# Nanobody mutations against a Streptomyces phosphopantetheine-binding protein

The target was a phosphopantetheine-binding protein from Streptomyces, possibly a single domain of it.

Target sequence: MERTRRIREMLEEQFLIEFDGELTGRSDLFKAGVIDSFGYVQLLSSIEQEFSIHLKDEDFLKNILTSLESIDAFVATKIAERDDR

Starting nanobody, numbered sequentially: QVQLVESGGGLVQAGGSLRLSCAASGRISSDMAIGWFRQAQGKEREFVATIKWSGDDTYYTNSVKGRFTISRDDATNTVYLQMNSLKPEDTAIYYCAAMDIVEGPYTGSYVLEFYWGQGTQVTVSS

All structures and statements about binding come from computed models of the interface, and none was tested experimentally.

## Trial 1: Y59S and Y110L

In the binder's CDR2, Y59 lay against target F38, Q42 and S45 and hydrogen-bonded to S46. In CDR3, Y110 touched target F30 and bonded to the backbone of K31. Mutating both left predicted affinity about the same, and the starting design remained the current lead. S59 reached only Q42, while L110 touched F30 and K31. New contacts from neighboring CDR3 residues to target D36 and S37 may have offset the losses.

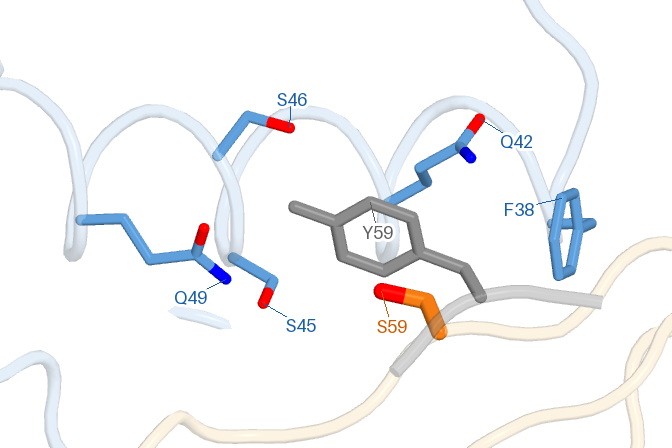
Y59S beside target F38, Q42, S45 and S46, with the old side chain in gray, the new one in orange and target residues in blue. Here and below, any dashes link polar atoms that lie close in one sampled model; the text goes by what most predictions agree on, which may be fewer bonds.

## Trial 2: K52R

Binder K52, in CDR2, formed a salt bridge with target D36 and rested against F38. The arginine variant was predicted to bind more tightly and became the current lead. R52 kept both interactions, and its flat guanidinium group may suit adjacent carboxylate and aromatic groups better than lysine's amine. Elsewhere, binder D31 and N62 gained backbone hydrogen bonds to target S37 and Q49, respectively, while Y59 lost its bond to S46.

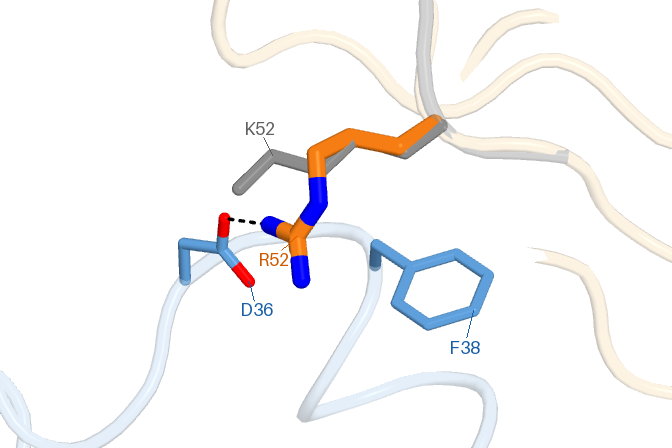
K52R with target D36 and F38.

## Trial 3: R52Y and M99L

These mutations replaced binder R52, the partner of target D36 and F38, and CDR3 residue M99, which touched target V41. Predicted affinity fell sharply, and neither was kept. No reliable binding arrangement emerged. Tyrosine cannot form the salt bridge, a plausible cause, although the branched leucine may also have fitted poorly.

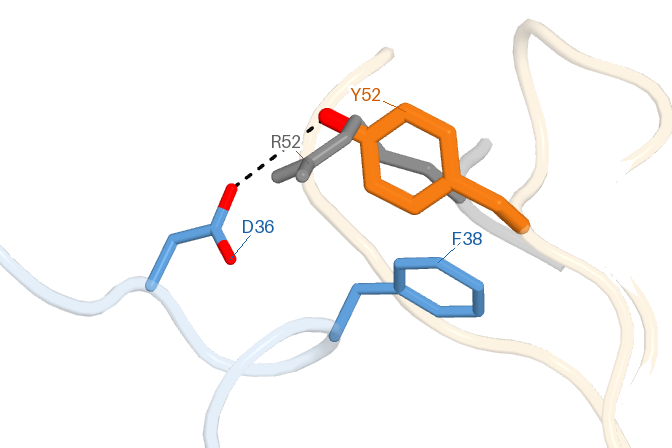
R52Y with target D36 and F38.

## Trial 4: A33L and D57V

Binder A33 in CDR1 and binder D57 in CDR2 both contacted target F38. The double mutant was predicted to bind far more weakly and was dropped. Its placement on the target was uncertain. Leucine may have crowded a space that alanine fitted, but its effect could not be separated from that of valine.

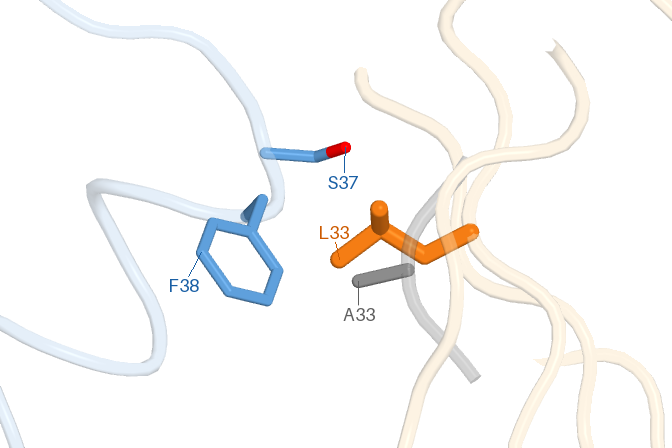
A33L with target S37 and F38.

## Trial 5: I51S

Binder I51, in CDR2, only grazed target F38. Serine made no appreciable difference to predicted binding, so the current lead stood. S51 was equally peripheral, suggesting that this side chain contributed little to the interface.

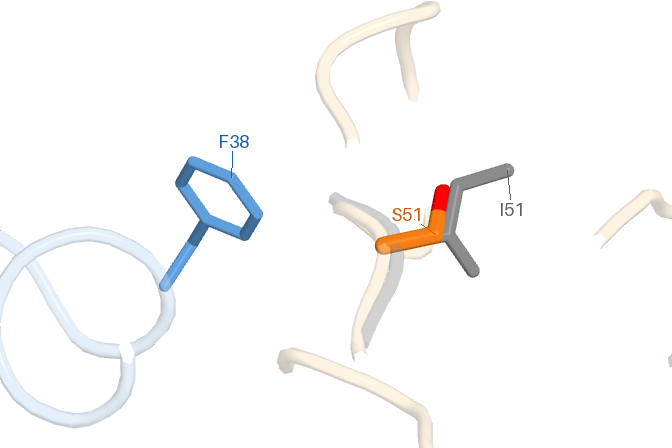
I51S with target F38.

## Trial 6: Y59H and Y110W

In the current lead, binder Y59 lay along target helix residues F38, Q42, S45 and S46, and Y110 touched target F30, I64 and T66. Predicted affinity rose with this pair, and both were carried forward. H59 retained F38 and Q42 and hydrogen-bonded to S45. W110 spread across D28, F30, K31 and I64 and hydrogen-bonded to D28, while binder D100 gained a bond to target S37. The indole's broad face and NH donor probably suited this partly hydrophobic, partly charged patch, though either mutation could have driven the gain.

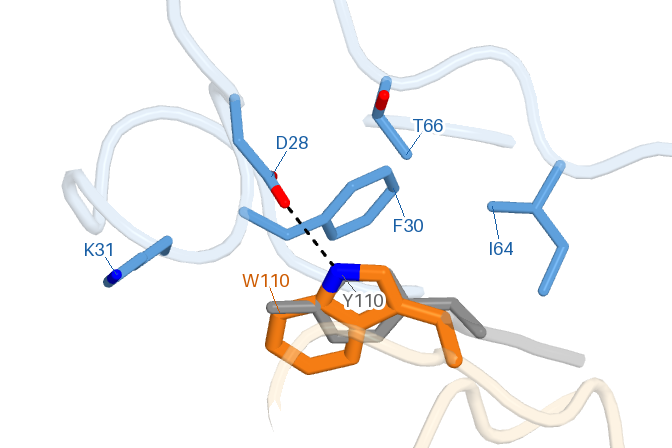
Y110W with target D28, F30, K31, I64 and T66.

## Trial 7: D57I, T58M and H59T

Within CDR2, binder D57 touched target F38, T58 brushed it, and H59 contacted F38 and Q42 while bonding to S45. Replacing all three was predicted to weaken binding greatly, and the variant was discarded. It could not be placed reliably on the target. Changing consecutive residues may have disturbed the surface facing the F38 helix.

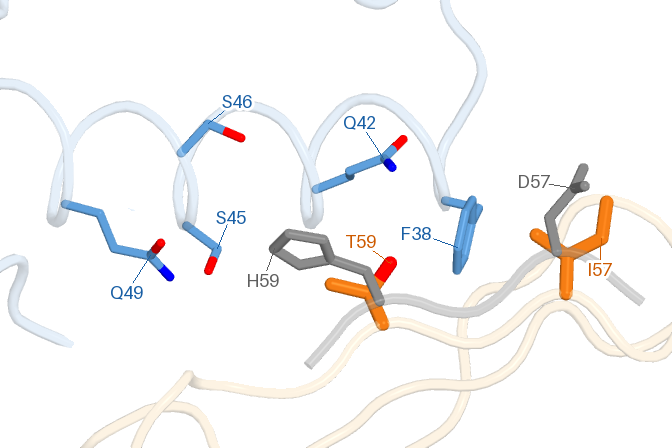
H59T and D57I with target F38, Q42, S45 and S46.

## Trial 8: T50M and W110Y

Binder T50, in CDR2, sat against target F38 and V41, and W110 covered the patch around target D28 and F30. This variant was predicted to bind more weakly and was not retained. M50 additionally reached Q42, but Y110 kept only I64, with which it formed a backbone hydrogen bond. Losing the indole's coverage and its bond to D28 was a likely cost, although methionine may have contributed.

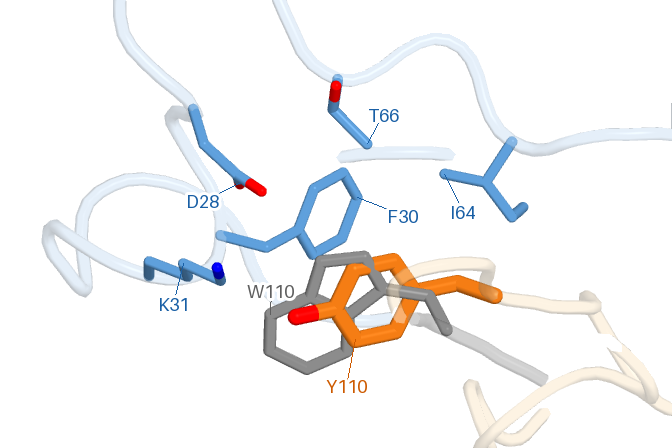
W110Y with target D28, F30, K31, I64 and T66.

## Trial 9: D57K

Binder D57 bordered target F38. Reversing its charge left predicted affinity essentially unchanged, and aspartate was kept. K57 touched the same ring, so this contact apparently depended little on charge.

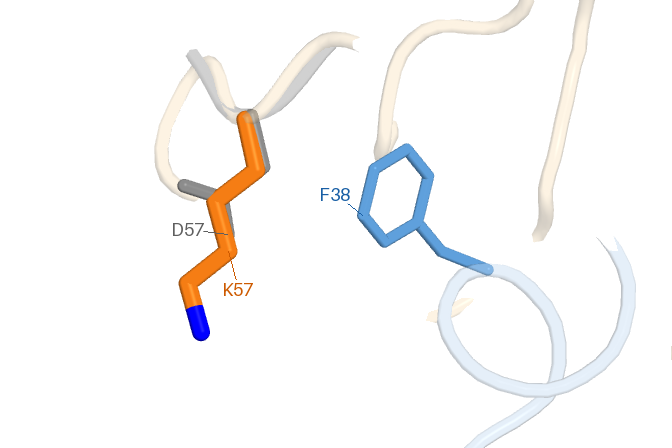
D57K with target F38.

## Trial 10: D57I, W110Y and F114V

Binder D57 touched target F38, W110 spanned target D28, F30, K31 and I64, and CDR3 residue F114 met target L61. Together the mutations lowered predicted affinity, and none was adopted. I57 and V114 kept their predecessors' partners, whereas Y110 touched only F30. As in trial 8, losing tryptophan was a likely but not isolated cause. The complex was still modelled with I57, so that residue alone probably did not explain trial 7.

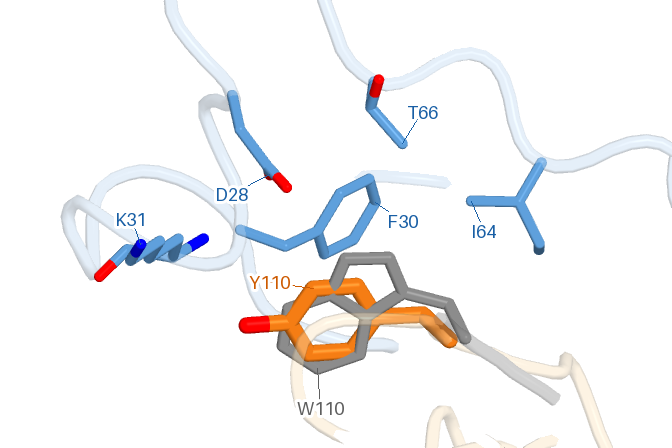
W110Y with target D28, F30, K31, I64 and T66.

## Trial 11: T50S, R52H and D57R

Binder T50, R52 and D57 all contacted target F38, with T50 also touching V41 and R52 pairing with D36. A large fall in predicted affinity followed, and the current lead stood. The model gave no dependable complex. Histidine, shorter than arginine and mostly uncharged, probably could not maintain the salt bridge, and serine removed a methyl group beside the hydrophobic residues.

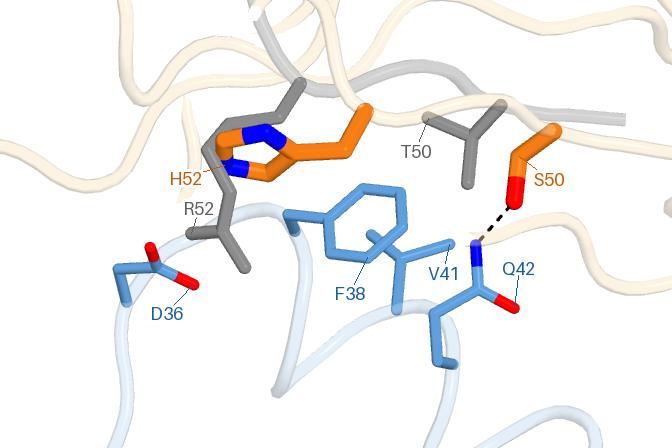
T50S and R52H with target D36, F38 and V41.

## Trial 12: T58I and L112W

Binder T58 had only marginal contact with target F38, while L112 in CDR3 lay against target L61 and I64. The variant was predicted to bind about as tightly as the current lead and was not carried forward. I58 stayed marginal. W112 added Y40 and F60 and bonded to the F60 backbone, but binder A33 and M99 lost contact with target S37, and M99 with Y40. These changes may have cancelled out.

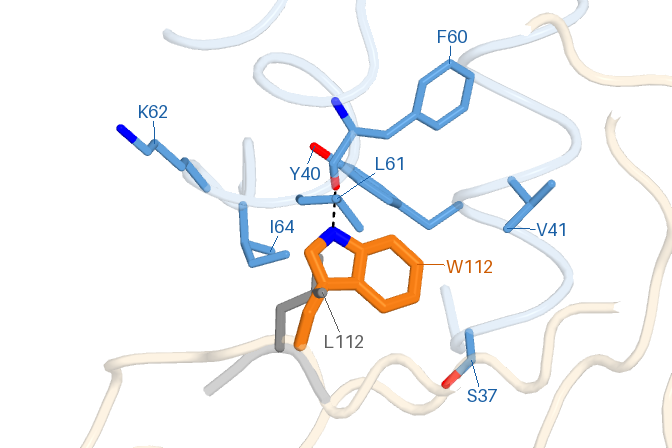
L112W with target Y40, F60, L61 and I64.

## Trial 13: D100L and L112F

In CDR3, binder D100 hydrogen-bonded to target S37, and L112 touched target L61 and I64. This combination was predicted to strengthen binding and became the current lead. L100 scarcely reached S37, but F112 nestled against Y40, F60 and I64, and binder F114 also gained F60. Binder D31 no longer sat close to the like-charged target D36. Better aromatic packing, reduced repulsion or both could have outweighed the lost hydrogen bond.

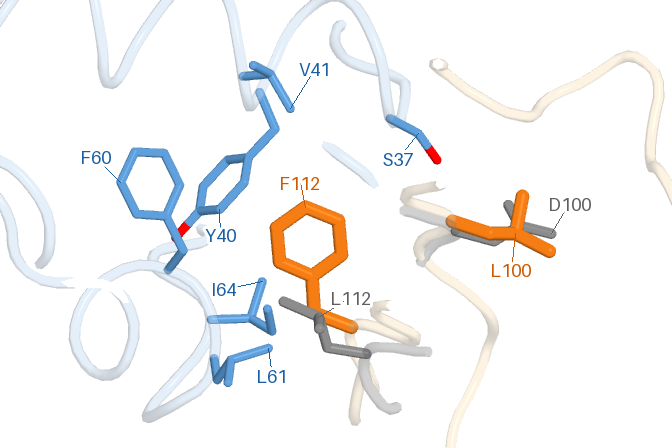
L112F and D100L with target S37, Y40, F60 and I64.

## Trial 14: I101W and G108T

Binder I101 contacted target F30, S37 and Y40, with a backbone hydrogen bond to S37, and G108, also in CDR3, skimmed target D28. Predicted affinity fell, and both mutations were dropped. W101 kept those interactions and added N63, while T108 lightly touched D28 and K31. However, binder W110 lost I64 and its bond to D28, suggesting that added bulk at one or both positions had displaced it.

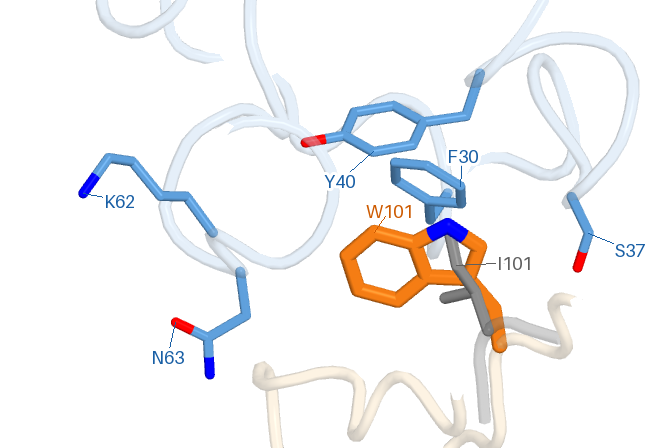
I101W with target F30, S37, Y40 and N63.

## Trial 15: D56G, I101V and G104D

Neither binder D56 in CDR2 nor G104 in CDR3 touched the target consistently, whereas I101 met target F30, S37 and Y40. The triple mutant was predicted to bind more tightly and took over as the current lead. V101 gave up Y40 but kept F30 and the backbone bond to S37, and G56 and D104 still had no steady partner. Binder E103 gained a salt bridge with target K31. A shift in CDR3 may have enabled this, but no single mutation could be credited.

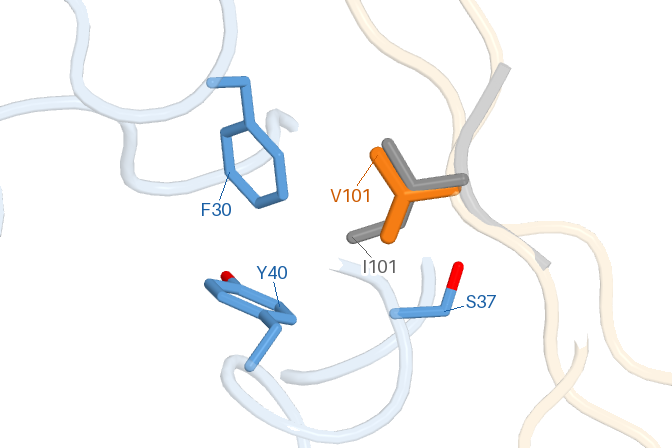
I101V with target F30, S37 and Y40.

## Trial 16: T50Y and R52P

Binder T50 touched target F38 and V41, and R52 engaged target D36 and F38. The pair was predicted to weaken binding severely and was not kept. No trustworthy bound structure resulted. Proline removed the positive charge and may have distorted CDR2, while tyrosine may have been too large for position 50.

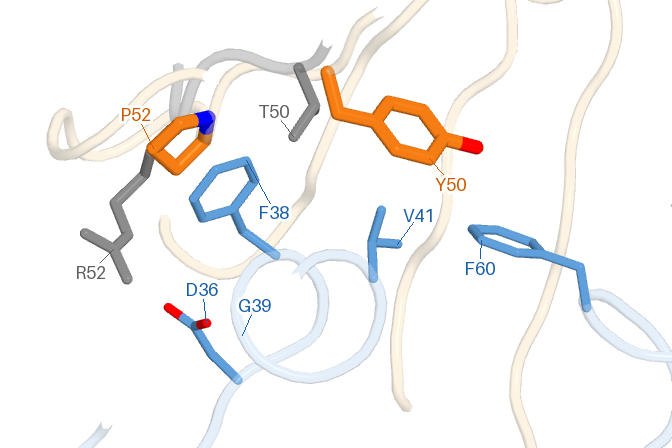
T50Y and R52P with target D36, F38 and V41.

## Trial 17: R52D

This mutation alone reversed the charge of binder R52, which paired with target D36 and lay against F38. The variant was predicted to bind more weakly, so arginine stayed. D52 still touched F38, but the salt bridge was gone, supporting a preference for positive charge here. The loss was smaller than in trials 3, 11 and 16, so the salt bridge alone probably did not account for those results.

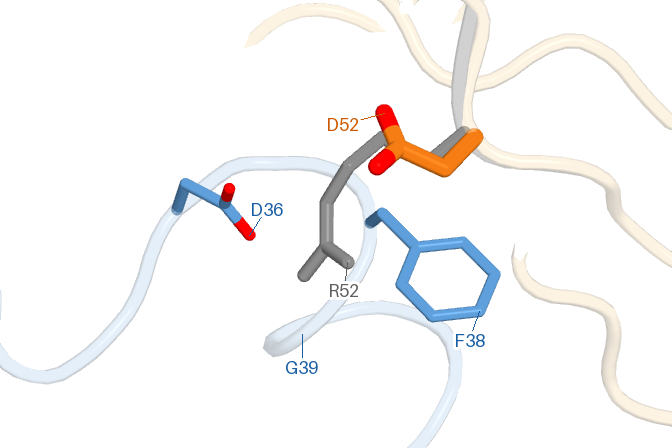
R52D with target D36 and F38.

## The final design and the target's preferences

The best design, from trial 15, carried K52R, D56G, Y59H, D100L, I101V, G104D, Y110W and L112F. It was predicted to bind far more tightly than the starting nanobody, with a confidently modelled interface.

Final sequence: QVQLVESGGGLVQAGGSLRLSCAASGRISSDMAIGWFRQAQGKEREFVATIRWSGGDTHYTNSVKGRFTISRDDATNTVYLQMNSLKPEDTAIYYCAAMLVVEDPYTGSWVFEFYWGQGTQVTVSS

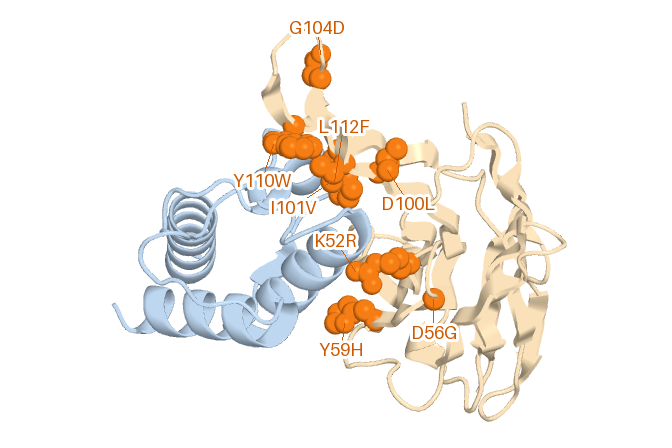
The final complex, with the target in pale blue, the binder in pale orange and side chains that differ from the start as orange spheres.

Around target F38, the predictions favored arginine at binder position 52 to pair with target D36, the clearest preference shown by single mutations. Small residues at binder positions 33 and 50 and histidine at 59, bonding to target S45, completed this surface. Binder position 51 tolerated serine, and 57 accepted either charge.

In CDR3, the favored designs had tryptophan at 110 to cover target F30 and bond to D28, and phenylalanines at 112 and 114 against the hydrophobic patch of target Y40, F60, L61 and I64. They also had a compact aliphatic residue at 101, bonding through its backbone to target S37, and E103 opposite target K31. These preferences were inferred from combined mutations. Framework residues E44, R45, F47 and N62 contacted target H54, D57, V41 and Q49, respectively, but were never varied.

The predictions argued against removing the positive charge at binder position 52 and, less conclusively, against enlarging 33 or 50, adding bulk at 101 and 108, or returning 110 to tyrosine.